Researcher: The target is the 16S rRNA methyltransferase RsmD from an unclassified deltaproteobacterium: MRVIAGRFKKTKLVAPKTFSTRPVLDQVKEAIFNILFNISDMQVLDLFAGSGSMGIEALSRDAAHCTFVENGKLALKAISENIAKCSLQPENLVIPTSVQSAITQLEKKKKSFDLIFVDPPYLKNLLNPTLAKLAKSSLIHEESIIVAEHHPKEPIEADKLGLVLTDERRYGQTLISFLALCPQKEEDV

The starting minibinder is: NPLEGLEIYITVKGKPIEVPPERLPEAYRFSMHGLRATRSPEYAKQYRKNLRDALLALQEMRRRLQ

Backbone model:
Amino acid sequence: MRVIAGRFKKTKLVAPKTFSTRPVLDQVKEAIFNILFNISDMQVLDLFAGSGSMGIEALSRDAAHCTFVENGKLALKAISENIAKCSLQPENLVIPTSVQSAITQLEKKKKSFDLIFVDPPYLKNLLNPTLAKLAKSSLIHEESIIVAEHHPKEPIEADKLGLVLTDERRYGQTLISFLALCPQKEEDV
Amino acid sequence: NPLEGLEIYITVKGKPIEVPPERLPEAYRFSMHGLRATRSPEYAKQYRKNLRDALLALQEMRRRLQ
């Protein structure tokens, strides 16, 4: 697992010890950032951050900031090591809590984000509740992009959540769904 | 084709352009990229309108596919 492009290109990232196979992550990561294209100056939120691979890639491609949310002890150790390899200070970037708690805390601090990664453990009924909380939060706005990684057996109920599915790609047993906040209908005058 | 008969328009520089359903994600990305690239408030306003129209069309398209 490595940083693919940008300031930290070719930096090798460590994985949490309970991590699944790596080849899908690198291919999927490259495809996601090709679709996103230009993320310069974006505020990034990496939920269920794991090793921090997605958020670190965004920072490498000149995102202005990334907040990492992870509560697993092995994952937090991996994030700290990977952030340090990029000469960043992890205590300023990492929220070591549940995603539900982190969203509440970030709202109280009046934070908002342009790009949100959502990669919960598969088939644990975490995906749609997280998307529901995000869609109702002040963390996202009409130009925000949500990128969700999930299993095909755990579909996203975008319409019920007030979200619009703008793109979706499948890589084996992995779905990558791009979502935006559904606009309210109003007169165009 | 469940998308047949769906008419989708985006506005570019004040002119409506019909988007075939198979190109709808491209129309969304075009609007997002334009909004990010522009420094003109006039073009930003048009790209936001195009972005909104693309999102509403995508929502309607997905509703018809159910």

Where do they meet?

Modeller: Two binder helices cover target strands carrying I145, V164 to D167 and A180, plus nearby loops including F37, E143 and P183. The complexes are modelled, so every structure and binding outcome here is a prediction, not a measurement.

Researcher: One mutant changes L to F at positions 35 and 56, which touch the target's E143 and P183 respectively. Would you expect that to destabilise the complex?

Modeller: Yes, it is likely much less stable. No reliable binding arrangement emerges. The rings may be too bulky, but neither can be blamed alone.

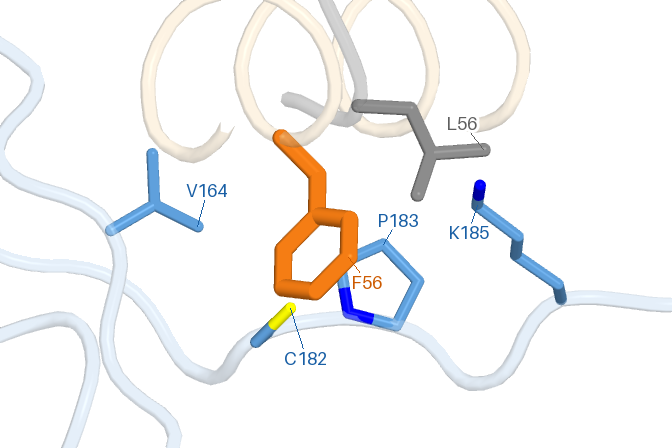
L to F at position 56, overlaid on the parent's pose near target V164, C182 and P183, with the old side chain gray, the new orange and the target blue. Throughout, dashed lines are the polar contacts of just the one model drawn; the text goes by what most predictions agree on, which may be fewer bonds.

Researcher: Binder E18, on a strand, has no lasting target contact. Is the mutant with E to F at position 18 a stronger binder?

Modeller: No, it's predicted to be far weaker, with no dependable docking. The contacts don't explain why.

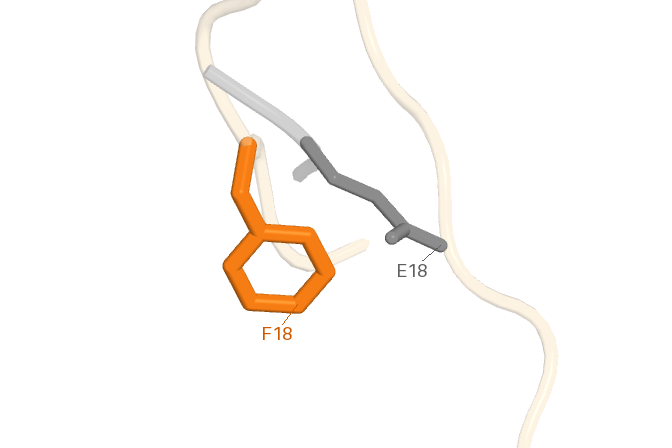
E to F at position 18, with no target residue close enough to draw.

Researcher: Take E to I at position 18 with L to A at position 55. L55 rests against target V164, A180 and P183. Does this improve or worsen binding?

Modeller: It worsens predicted binding greatly, and the binder's placement becomes uncertain. Alanine probably leaves that hydrophobic patch uncovered, though position 18 could also contribute.

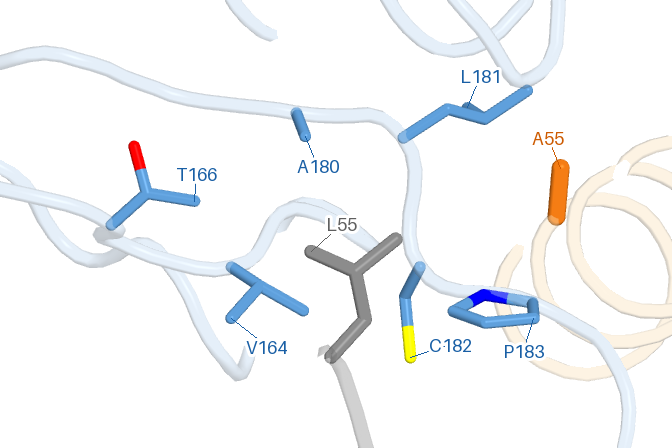
L to A at position 55, overlaid on the parent's pose near target V164, A180 and P183.

Researcher: Binder Q59 only grazes target D159, V164 and C182. Which direction does binding move with Q to E at position 59?

Modeller: Sharply downward in the prediction, with no convincing complex. The new negative charge plausibly repels D159.

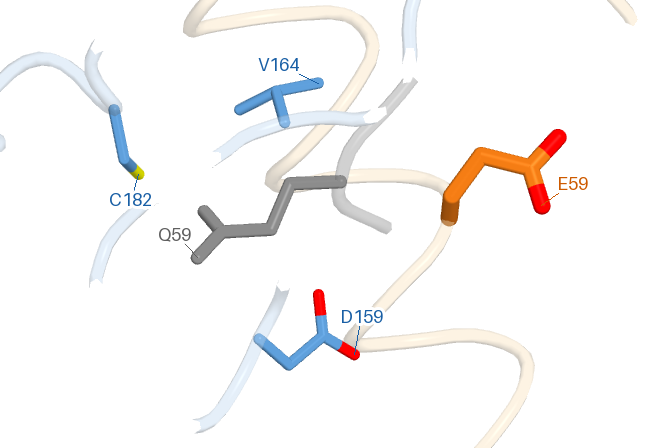
Q to E at position 59, overlaid on the parent's pose near target D159, V164 and C182.

Researcher: Binder R29 forms a salt bridge with target D167 but lies near positive R169. Does R to E at position 29 strengthen or weaken the complex?

Modeller: It weakens the modelled complex severely, leaving no trustworthy arrangement. Losing the attraction to D167 apparently outweighs any relief near R169.

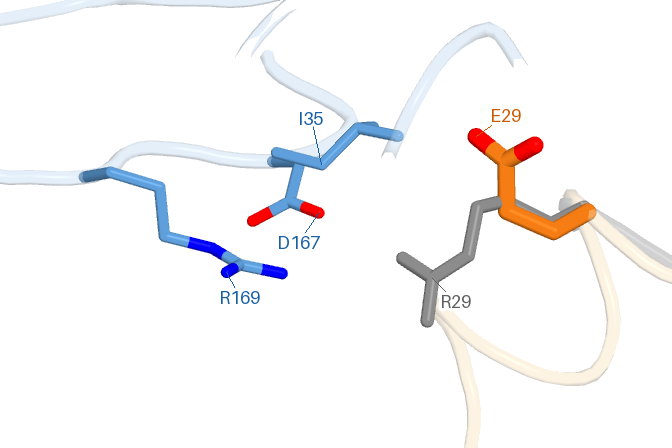
R to E at position 29, overlaid on the parent's pose near target I35, D167 and R169.

Researcher: Binder L24, in the first helix, makes no consistent target contact. Is the effect of L to K at position 24 on affinity positive, negative or null?

Modeller: Strongly negative, by prediction, and docking is unresolved. Perhaps the leucine supports the binder's own fold; the interface offers no explanation.

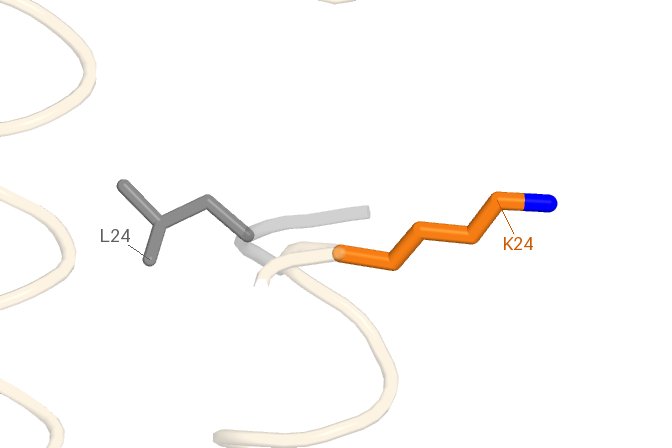
L to K at position 24, with no target residue close enough to draw.

Researcher: Consider L to I at position 35, against target E143, with Q to N at position 59, brushing D159, V164 and C182. Would you expect destabilisation?

Modeller: Yes, the complex is likely much destabilised, with no credible placement. Isoleucine suits helices less well and asparagine has less reach, so either could be responsible.

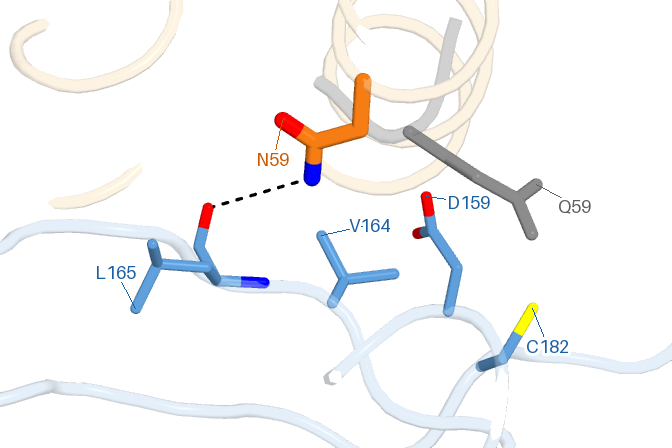
Q to N at position 59, near target D159, V164 and C182.

Researcher: Binder A44, in the second helix, has no regular target partner. Does A to K at position 44 give a stronger binder?

Modeller: Yes, it's predicted stronger, and this mutant becomes the parent. K44 has no regular partner either. Binder P25 now meets target D167, while M32 loses contact with target I145 and R52 stops pressing against E186. Any benefit seems indirect.

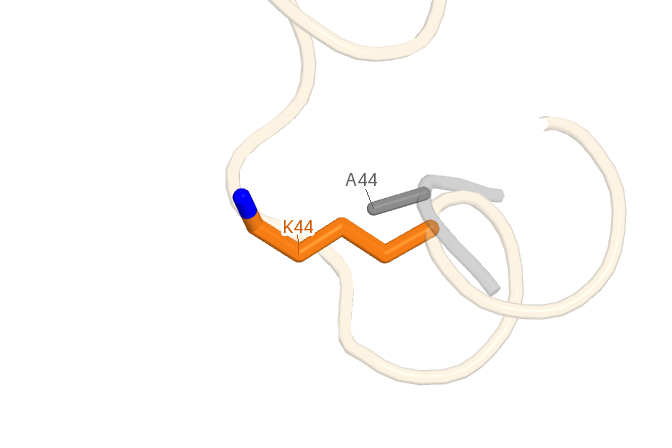
A to K at position 44, with no target residue close enough to draw.

Researcher: In this parent, Y28 lies against target T166, and R29 touches I35 and pairs with D167. Do Y to R at position 28 and R to F at position 29 improve or worsen binding?

Modeller: They worsen computed binding greatly, and no clear complex forms. Phenylalanine cannot keep the salt bridge, a plausible cause, but the tyrosine ring goes too.

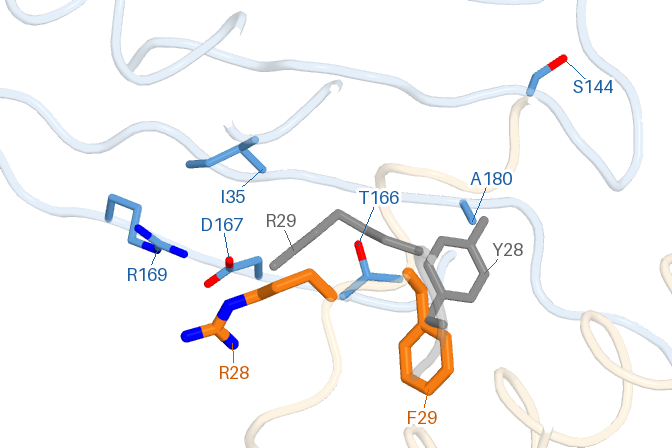
Y to R at position 28 and R to F at position 29, near target I35, T166, D167 and R169.

Researcher: Binder P25 touches target D167, and Q59 touches V164. Which way does binding move with P to S at position 25 and Q to R at position 59?

Modeller: Upward in the prediction, making this the parent. S25 hydrogen-bonds to the backbone of target T166. R59 lies along V164 and C182 and forms a salt bridge with D159, as does binder R63. Binder M32 regains I145 and R36 bonds to N38's backbone, though R29 leaves I35. Both changes plausibly help, but their shares are unknown.

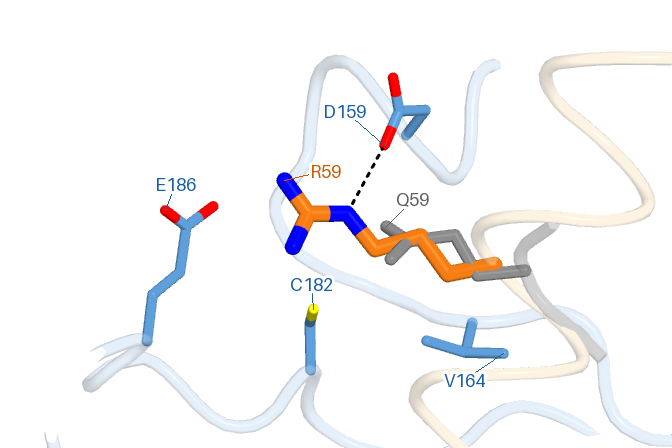
Q to R at position 59, near target D159, V164 and C182.

Researcher: Binder R48 forms a salt bridge with target E143. Does R to D at position 48 strengthen or weaken the complex?

Modeller: It weakens the predicted complex greatly. D48 finds no lasting partner and the binder shifts. Its R36 loses hydrogen bonds to the target backbone at N38 and S40, and its R62 loses one at L165. That suggests the salt bridge helps position the whole binder.

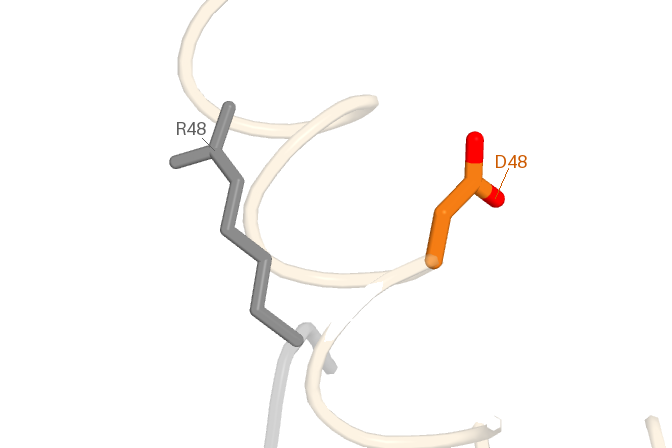
R to D at position 48, with the parent overlaid on the mutant's pose and no target residue close enough to draw.

Researcher: Binder R59 pairs with target D159 and contacts V164 and C182. What is the effect on affinity of R to K at position 59?

Modeller: Roughly null in the prediction, so the parent stays. Lysine keeps those contacts, although binder R63 loses its bridge to D159. Either long, positive side chain seems to serve.

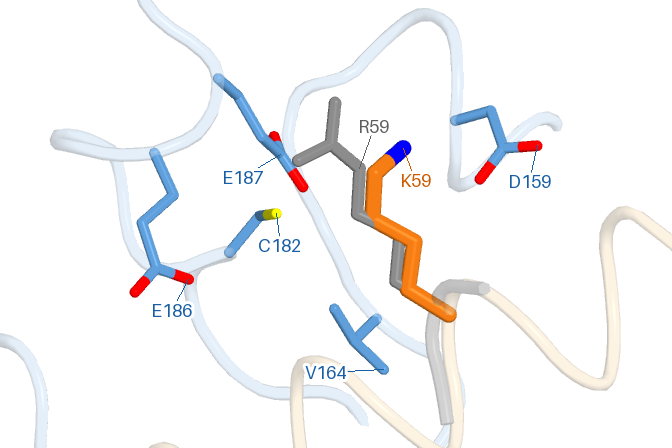
R to K at position 59, near target D159, V164 and C182.

Researcher: Binder H33 sits against target F37. Would you expect H to R at position 33 to destabilise the complex?

Modeller: No, stability likely stays about the same, and the parent keeps histidine. Arginine also meets F37, presumably because both can lie against an aromatic ring.

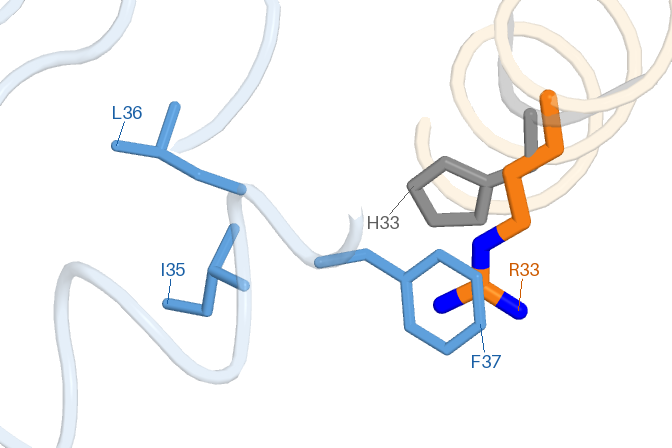
H to R at position 33, near target I35, L36 and F37.

Researcher: Binder Y28 covers target T166, and R48 pairs with E143. Is the mutant with Y to M at position 28 and R to M at position 48 stronger?

Modeller: No, it's predicted to bind far more weakly, with no settled placement. Losing the E143 bridge again could explain it, though the missing ring may also matter.

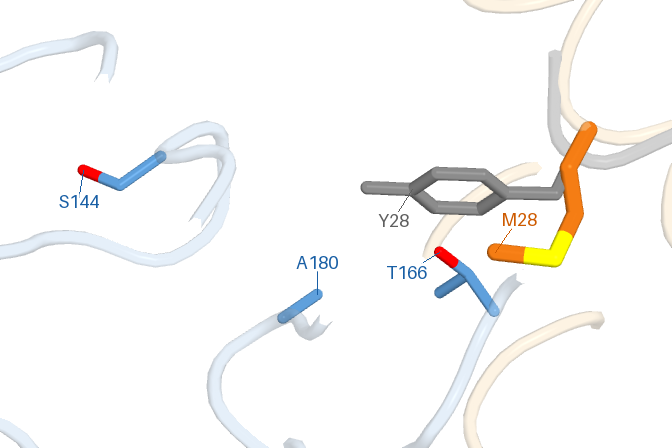
Y to M at position 28, overlaid on the parent's pose near target S144, T166 and A180.

Researcher: Binder E18 still has no lasting target contact. In the current parent, does E to F at position 18 improve or worsen binding?

Modeller: It improves predicted binding, and this becomes the parent. F18 makes no lasting contact either, so the interface doesn't explain the gain. The same change fared very badly in the starting design, so its effect depends on the surrounding sequence.

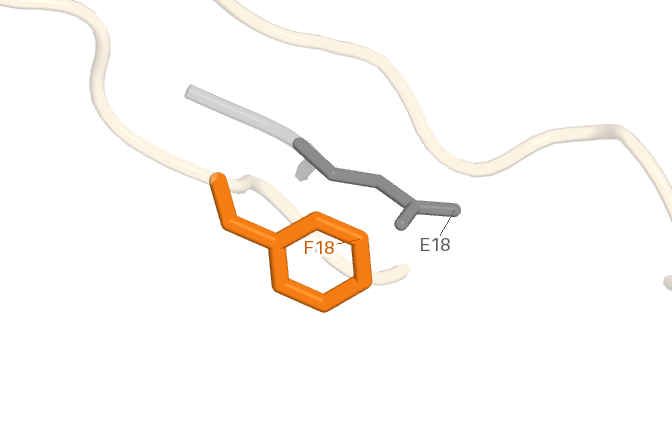
E to F at position 18, with no target residue near enough to show.

Researcher: Here L58 touches target T166, and R59 touches V164 and C182. Where does binding go with L to S at position 58 and R to F at position 59?

Modeller: Downward in the prediction, so the parent stays. S58 only skims V164, while F59 contacts D159, V164 and C182. Binder R63 loses its bridge to D159, though R52 gains one with target E142 and Q66 hydrogen-bonds to D159. Lost leucine packing, lost positive charge or both may be responsible.

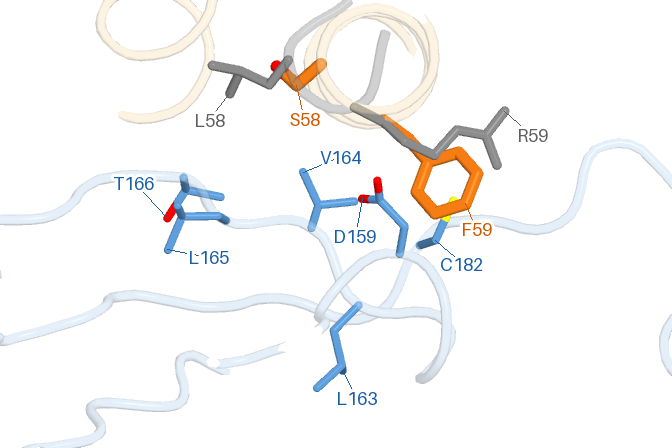
L to S at position 58 and R to F at position 59, near target D159, V164, T166 and C182.

Researcher: Binder Y28 rests on target T166, and R63 pairs with D159. Do Y to I at position 28 and R to H at position 63 strengthen or weaken the complex?

Modeller: They weaken the modelled complex and aren't kept. I28 still touches T166, and H63 offers D159 a hydrogen bond instead of a salt bridge. Binder R48 gains a bridge to target E142, but H33 leaves F37 and R36 loses its bond to N38. The smaller side chain or the lost charge could explain the decline.

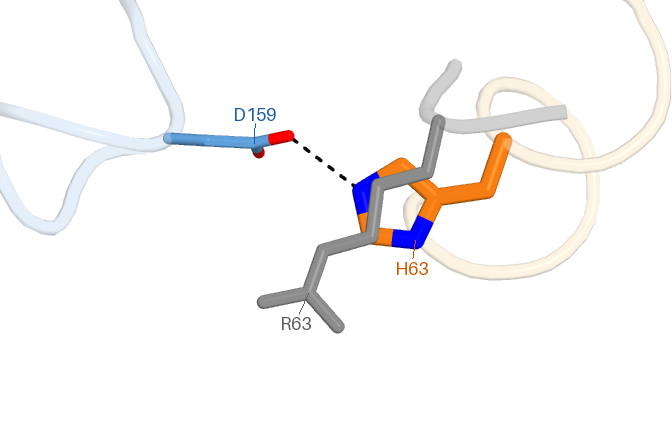
R to H at position 63, near target D159.

Researcher: Which design comes out best overall?

Modeller: The one combining E to F at position 18, P to S at 25, A to K at 44 and Q to R at 59. Its interface is confidently modelled, and its predicted binding is far better than the start's: NPLEGLEIYITVKGKPIFVPPERLSEAYRFSMHGLRATRSPEYKKQYRKNLRDALLALREMRRRLQ

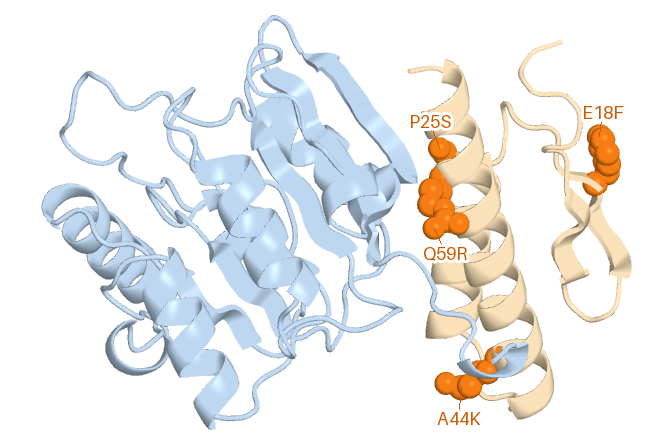
The final complex, with the target pale blue, the binder pale orange and the changed side chains as orange spheres.

Researcher: What does this target want from a binder?

Modeller: The predictions favor long, positive side chains facing its acidic residues: binder R29 at D167, R48 at E143, and R63 with arginine or lysine at 59 near D159. They favor keeping leucines at 35, 55, 56 and 58 and tyrosine at 28, covering target E143, V164, T166, A180 and P183, though these are only altered in paired changes. Binder S25, R36 and R62 hydrogen-bond to the target backbone, and histidine or arginine at 33 suits target F37.

They disfavor acidic residues at binder positions 29, 48 and 59, and lysine at 24. Positions 18 and 44 matter without lasting target contact, so such changes need judging afresh in each parent.